User: The target is the flagellar protein FliT from the Telluria group.

Target sequence: MMTGQEVLLEYAAVADLTGQMLAAAEAGDWDHLVILERECTAHVDILKSGEAAVELNPSGRQAKIDCIRRILADDRKIRDLTMTWMAKLSALINNSGTQRRLANAYGSV

Starting nanobody sequence: QLQLVESGGGLVQAGGSMRLSCAASRNISPYEVGWHRQAPGKQRELVAKINPFGIDYADSVKGRFTISRDNTKNTVYLQMNSLKVEDTAVYYCAARLGYSRSAYWGQGTQVTVSS

This is the structural model for those sequences.
């Protein structure tokens, strides 16, 4: 069973990893982003399984809130950067003849 | 991955002081970092640990040892004062992200306290 400090250590880990993910996305290092996301998910899963039984004192609740704010802000930026990249990739694929031939052969996806 | 390199060990007279350093290959501010020691024929024991939320010491070193962190240098220090012969050991730095039991370990640095 997790302690309050262990819960906070996991939130701090997720916040740090999310910040690293943002840096990878800003650099266009998508392979590194994938690796970081997998590591981040491992810590999120620990919280999902163990956090519900843990009560935090007021200072611990504030520390958790601060971590969550950082995570959400960085996540929003990561999502914006990945959506921009996916839009550029989608435009490249649509401008080639390959997508039209595949759609004709197999129907729309 | 995280790599840790200890330094600062050596020979010191009883009553003397020594500072150990644990240099990390990346930012360690979210990590829990601990100094452990292992004397010949004994089990490895936690000496001191630091994380974003606090510091803890083993009873045997309270008041004599101080753990600190410089996040700008990615380095954790162990200041050891009033050293005793029984402080003789190999000192290891260990760090973990989150509460996970998997830790990254340094190679160790020898501290020898002579009377």
């Amino acid at each position: 069973m997790m302690t309050g400090q262990e819960v906070l250590l996991e939130y701090a880990a997720v916040a740090d990893l999310t910040g690293q993910m943002l840096a990878a996305a800003e650099a266009g290092d998508w392979d590194h982003l994938v690796i970081l996301e997998r590591e981040c998910t491992a810590h999120v899963d620990i919280l999902k399984s163990g956090e519900a039984a843990v009560e935090l004192n007021p200072s611990g609740r504030q520390a958790k809130i601060d971590c969550i704010r950082r995570i959400l802000a960085d996540d929003r930026k990561i999502r914006d950067l990945t959506m921009t990249w996916m839009a550029k990739l989608s435009a490249l694929i649509n401008n080639s003849g390959t997508q039209r031939r595949l759609a004709n052969a197999y129907g729309s996806v | 991955q995280l790599q840790l390199v200890e330094s600062g060990g050596g020979l010191v007279q009883a009553g003397g002081s020594m500072r150990l350093s644990c240099a990390a290959s990346r930012n360690i501010s979210p990590y829990e970092v601990g100094w452990h020691r292992q004397a010949p024929g004994k089990q490895r024991e936690l000496v001191a640990k630091i994380n974003p939320f606090g510091i803890d010491y083993a009873d045997s070193v309270k008041g004599r040892f101080t753990i600190s962190r410089d996040n700008t240098k990615n380095t954790v220090y162990l200041q050891m004062n009033s050293l005793k012969v029984e402080d003789t050991a190999v000192y290891y730095c260990a760090a973990r992200l989150g509460y996970s039991r998997s830790a990254y370990w340094g190679q160790g640095t020898q501290v020898t306290v002579s009377s």

Reply: All structures and binding effects here are computed predictions, not experimental measurements.

User: After the R26N substitution in the binder, does binding go down?

Reply: No, it is predicted to stay about level. In CDR1, R26 forms a salt bridge with target D16 and a hydrogen bond to target Q20. N26 makes no lasting contact, and binder P30 also loses its packing against target A12. These interactions seem to contribute little. The starting design remains the baseline.

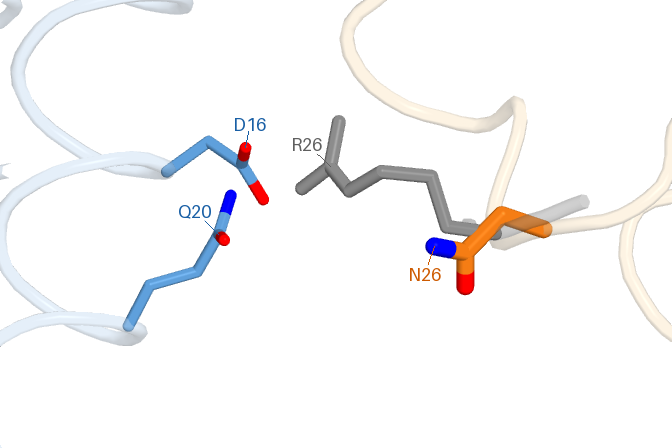
R26N beside target D16 and Q20, with the old side chain gray, the new one orange and target residues blue. Throughout, dashed lines are the polar contacts of just the one model drawn; only those that persist from model to model count as bonds in the text.

User: F53W: keep or toss, binding-wise?

Reply: Toss; predicted binding worsens. F53 in CDR2 rests against Q5, L8 and L9 on a target helix. With tryptophan, the binder has no reliable modelled placement, so the new contacts are unknown. The larger ring may fit this patch poorly.

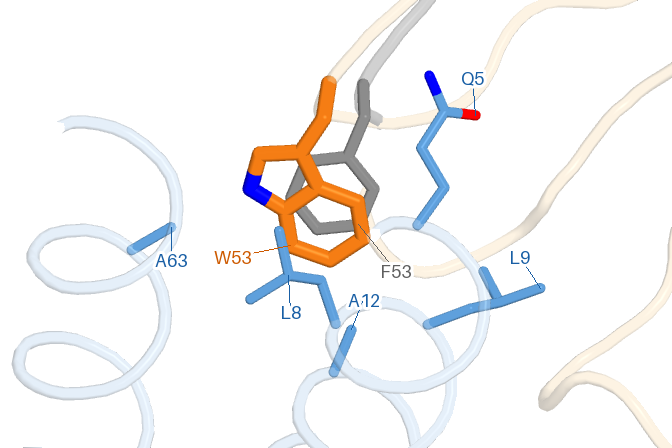
F53W with target Q5, L8, L9, A12 and A63.

User: What happens to binding when the binder carries R26Y?

Reply: It is predicted to deteriorate. Arginine reaches target D16 and Q20, whereas the tyrosine variant's position is uncertain. Since asparagine gives up those contacts at no evident cost, the trouble may be the bulky ring itself.

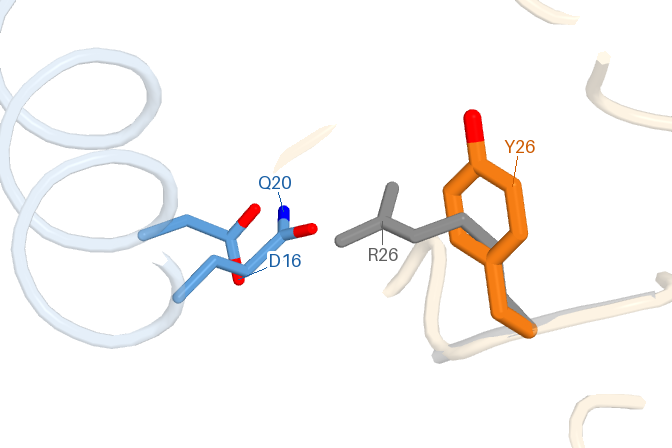
R26Y laid onto the baseline pose, near target D16 and Q20.

User: Does binding drop after L97N?

Reply: Yes, the prediction is that it drops. L97 in CDR3 lies against target A13 and L17, and no dependable pose emerges with asparagine. A polar amide is probably a poor substitute for leucine on this nonpolar surface.

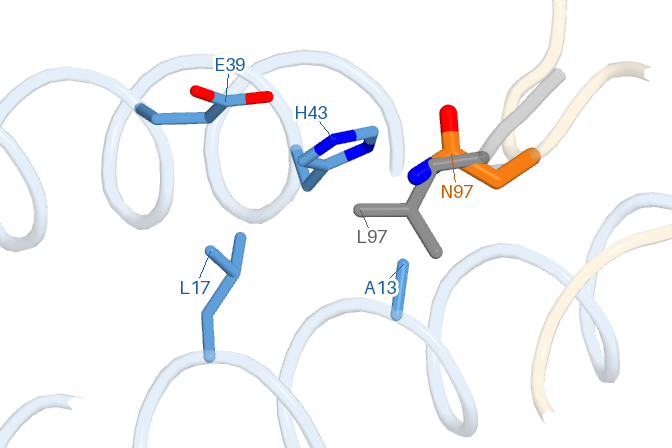
L97N with target A13, L17, E39 and H43.

User: Keep or toss Y99T?

Reply: Keep; computed binding improves, and Y99T joins the baseline. In CDR3, Y99 touches target M2, E6, E10 and I46, and its backbone hydrogen-bonds to E10. Threonine retains that bond and the packing against E6 and E10, while adding a side-chain hydrogen bond to E10. Its hydroxyl suits a carboxylate, which may outweigh losing M2 and I46, along with binder P30's contact with target A12.

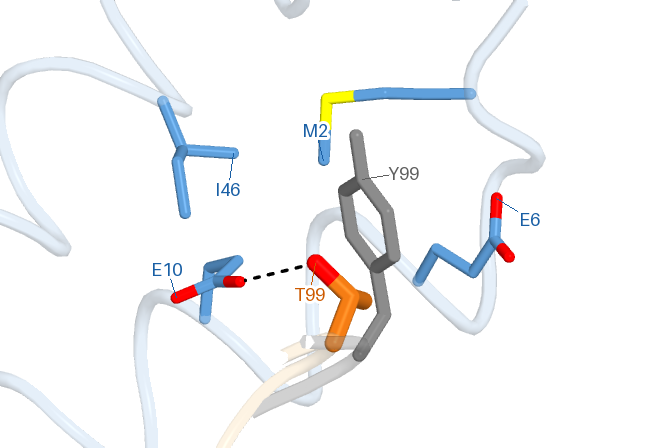
Y99T with target M2, E6, E10 and I46.

User: With G98Q, does binding go down?

Reply: Yes, it is predicted to fall sharply. G98 in CDR3 only grazes target L9, E10, A13 and H43, and the glutamine variant cannot be placed with confidence. Glycine may let the loop approach the target where a side chain would not fit.

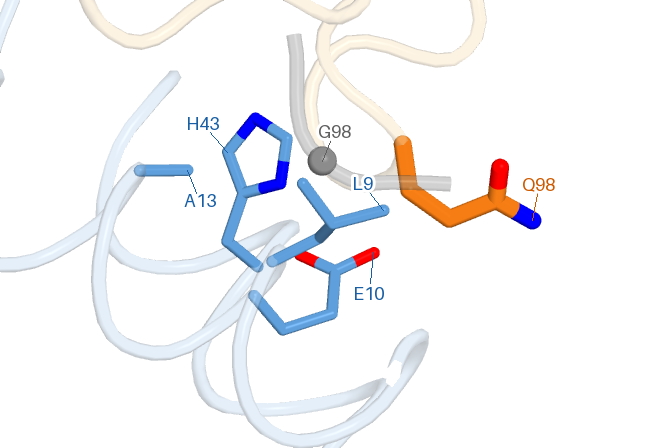
G98Q laid onto the baseline pose, near target L9, E10, A13 and H43.

User: Is L97V one to keep or toss?

Reply: Toss; modelled binding is far worse. Leucine's packing against target A13 and L17 gives way to an uncertain pose. Valine is also hydrophobic, but it is shorter and branches next to the backbone, so reach and shape appear to matter.

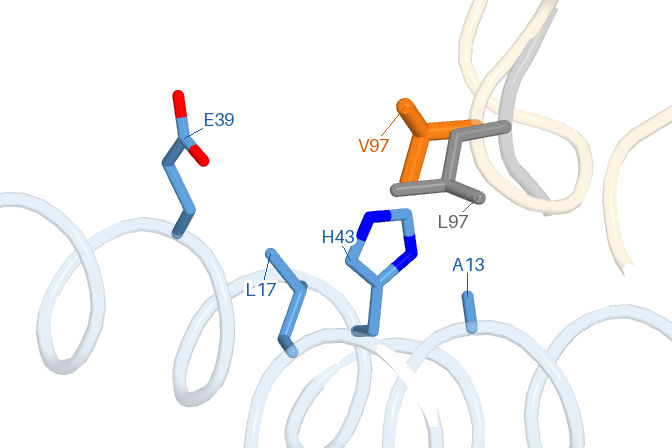
L97V with target A13, L17, E39 and H43.

User: What does N51V do to binding?

Reply: Binding is expected to weaken. N51 in CDR2 hydrogen-bonds to target Q5 and leans on target L9. Valine keeps the L9 contact but cannot form the bond. Binder P30 regains target A12, apparently without compensating. A small polar residue may fit best here.

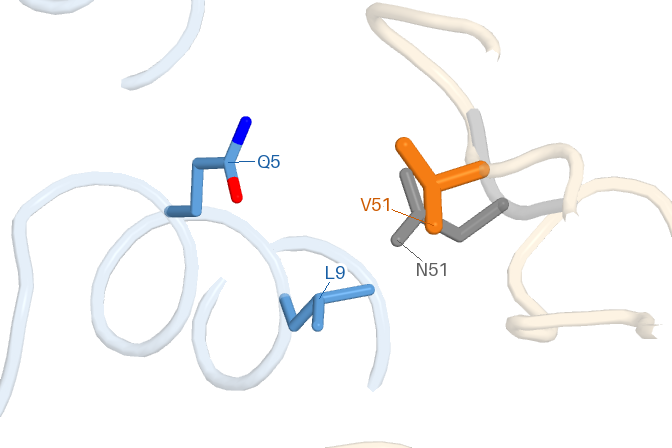
N51V with target Q5 and L9.

User: Does binding decline after F53V?

Reply: Yes, predicted binding declines. In the current baseline, F53 covers target Q5, L8, L9 and A12, while valine reaches only Q5 and L8. Binder P52 picks up L9, but binder N51 loses its bond to Q5. With tryptophan also worse, phenylalanine seems well sized for this patch.

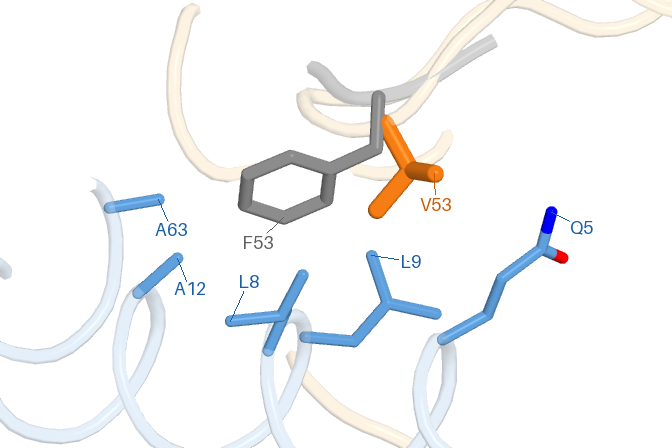
F53V with target Q5, L8, L9, A12 and A63.

User: E32Y: keep or toss?

Reply: Toss; computed binding worsens greatly. E32 in CDR1 just brushes target Q5 and L9, and the tyrosine variant has no trustworthy pose. Such light contacts do not explain the loss, though crowding by the ring is possible.

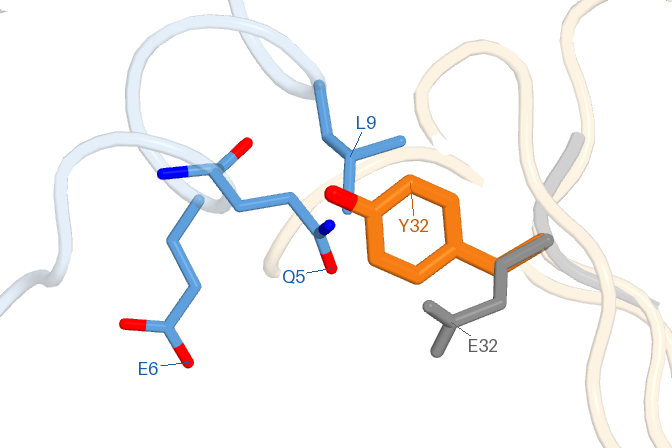
E32Y laid onto the baseline pose, near target Q5, E6 and L9.

User: How does binding respond to N51H?

Reply: It deteriorates in the prediction. Histidine preserves asparagine's hydrogen bond to target Q5 and contact with target L9, and adds packing against Q5. Binder R26 gains a bond to target Q20, and binder P30 meets target A12. The contacts do not account for the decline.

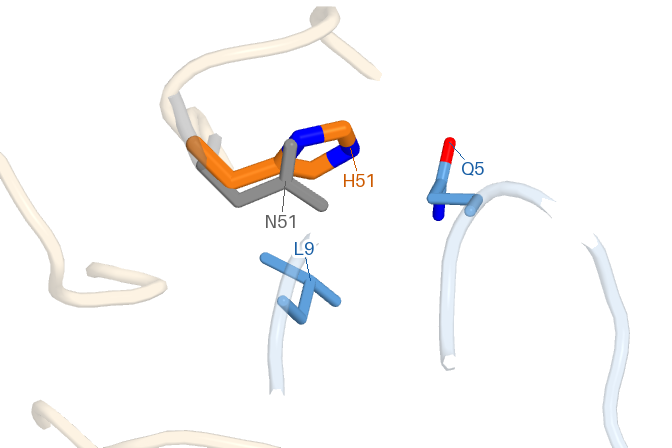
N51H with target Q5 and L9.

User: After G98V, is binding lower?

Reply: Yes, it is predicted to be much lower. Glycine skims target L9, E10, A13 and H43, but valine leaves the binder's placement unresolved. As with glutamine, there may be too little room, or the loop may need a backbone shape that glycine adopts more easily.

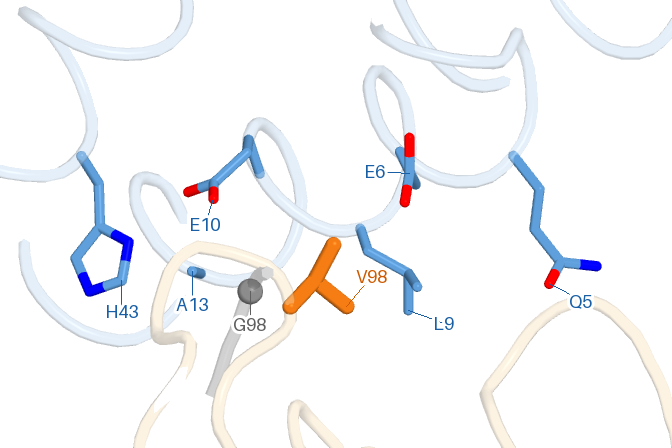
G98V laid onto the baseline pose, near target Q5, E6, L9, E10, A13 and H43.

User: Keep or toss L97T, as far as binding goes?

Reply: Toss; modelled binding suffers badly. Where leucine presses against target A13 and L17, threonine only brushes target L9, A12, A13 and D16, and the binder shifts. Binder P30 loses D16, and binder N51 loses target Q5 and L9. Binder R26 gains a salt bridge with D16 but also lies against the like-charged target R70. Together with asparagine and valine, this suggests that leucine anchors the pose.

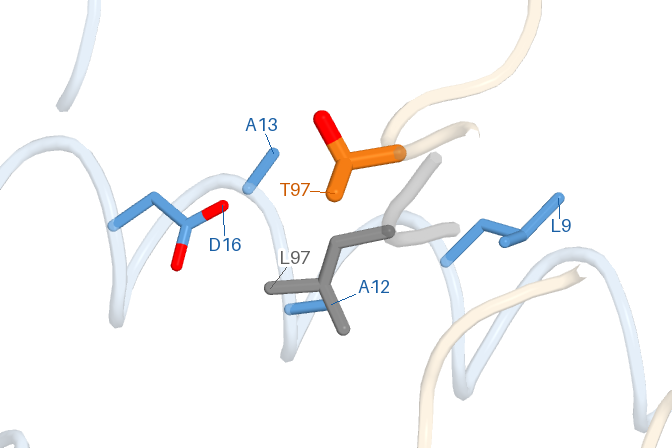
L97T with the old binder laid onto the new pose, near target L9, A12, A13 and D16.

User: What happens to binding with P30G?

Reply: It is expected to stay about level, so the baseline stands. P30 in CDR1 sits against target D16, while glycine makes only glancing contact with target A12 and D16. Binder R26 gains a hydrogen bond to target Q20 and binder L97 reaches D16, but binder N51 loses its bond to target Q5. Proline's ring appears dispensable.

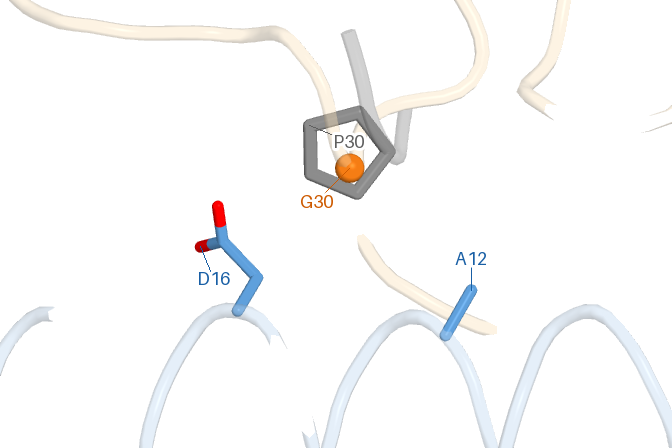
P30G with target A12 and D16.

User: Does G98K reduce binding?

Reply: Yes, computed binding falls steeply. Glycine's light touch on target L9, E10, A13 and H43 gives way to no reliable pose. Lysine could in principle pair with E10, yet it fares like glutamine and valine, again suggesting a limit of space or backbone shape.

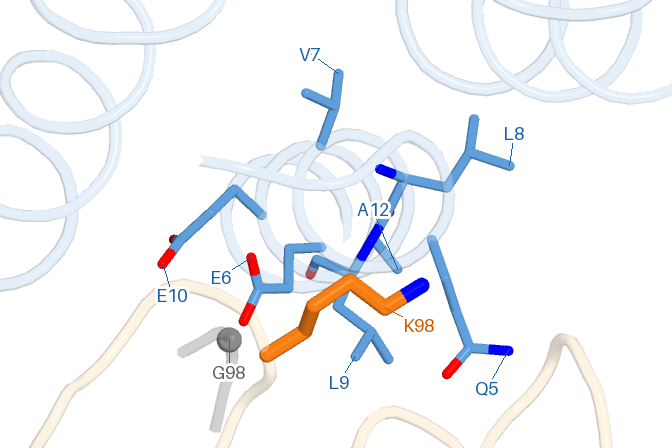
G98K laid onto the baseline pose, near target Q5, E6, V7, L8, L9, E10 and A12.

User: S100L: keep or toss?

Reply: Either; predicted binding is essentially unaffected, and the baseline retains serine. S100 in CDR3 scarcely reaches target E10, whereas leucine settles against target H43. The new contact brings no clear benefit, perhaps because this position is peripheral.

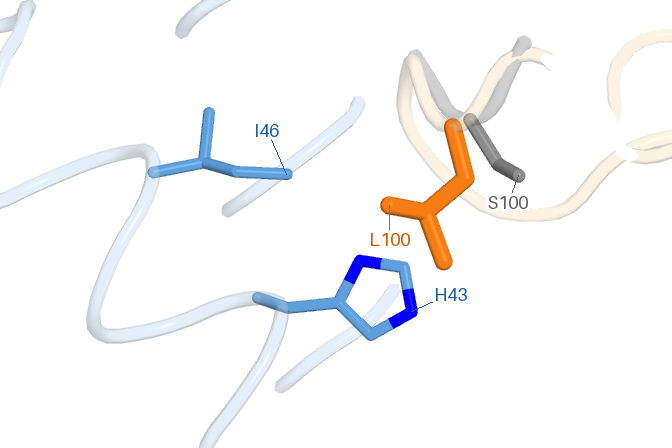
S100L with target H43 and I46.

User: What happens when the binder carries T99K?

Reply: Binding is predicted to deteriorate severely. Lysine keeps the backbone hydrogen bond to target E10 but loses threonine's side-chain bond and its packing against target E6 and E10. It forms no salt bridge with either glutamate. A short, well-placed hydroxyl seems more useful here than a positive charge on a long, flexible chain.

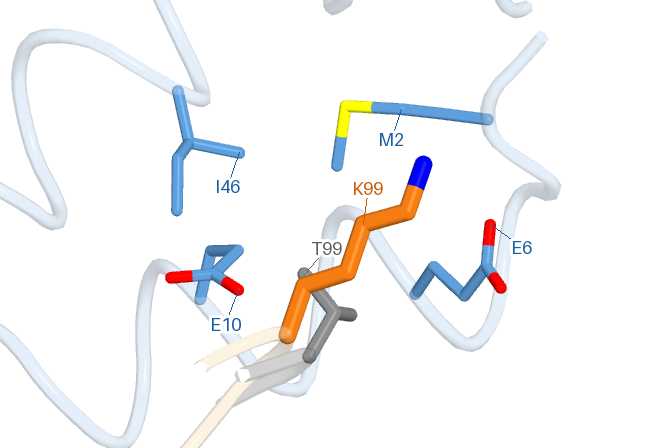
T99K with target M2, E6, E10 and I46.

User: After P30F, does binding go down?

Reply: No, predicted binding goes up instead, and P30F enters the baseline. Proline packs only against target D16, while phenylalanine spreads across target A12, A15, D16 and R70. Binder F53 gains target A63 and binder L97 gains D16, although binder N51 loses its bond to target Q5. The small alanines probably leave a nonpolar surface that a ring can cover and that proline and glycine leave largely unused.

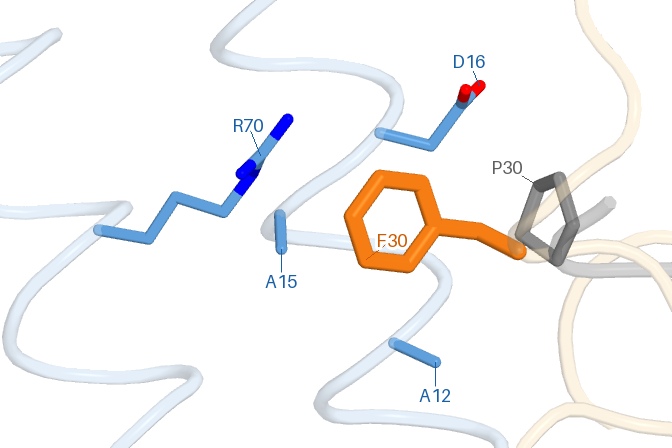
P30F with target A12, A15, D16 and R70.

User: Which design ranks best overall?

Reply: The Y99T/P30F variant, whose predicted binding is far better than the starting design's and whose interface is modelled with confidence.

Its sequence: QLQLVESGGGLVQAGGSMRLSCAASRNISFYEVGWHRQAPGKQRELVAKINPFGIDYADSVKGRFTISRDNTKNTVYLQMNSLKVEDTAVYYCAARLGTSRSAYWGQGTQVTVSS

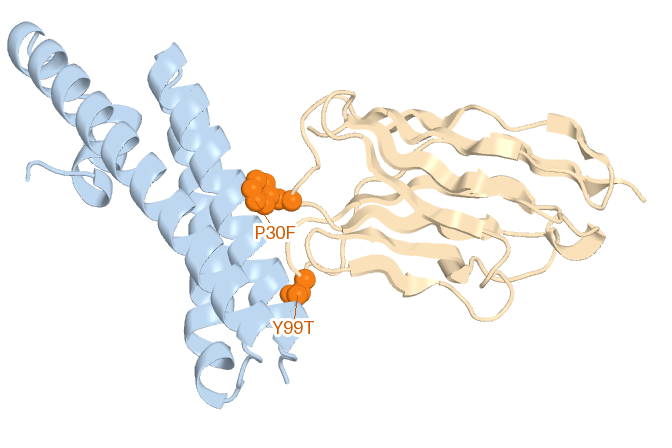
The whole final complex, with the target pale blue, the binder pale orange and the Y99T/P30F side chains as orange spheres.

User: What does this target want from a binder?

Reply: The predictions favor well-fitted hydrophobic side chains along its helical surface. Binder F30 covers target A12, A15, D16 and R70; binder F53 covers target L8, L9, A12 and A63; and binder L97 lies against target A13, D16 and L17. Binder T99 supplies the polar grip, hydrogen-bonding to target E10 through both backbone and side chain.

They also favor retaining the binder's G98, E32 and N51 despite their modest contacts, while positions 26 and 100 tolerate asparagine and leucine respectively. In the binder, they argue against a side chain at 98, shorter or polar residues at 97, lysine at 99, valine or tryptophan at 53, valine or histidine at 51, and tyrosine at 26 or 32.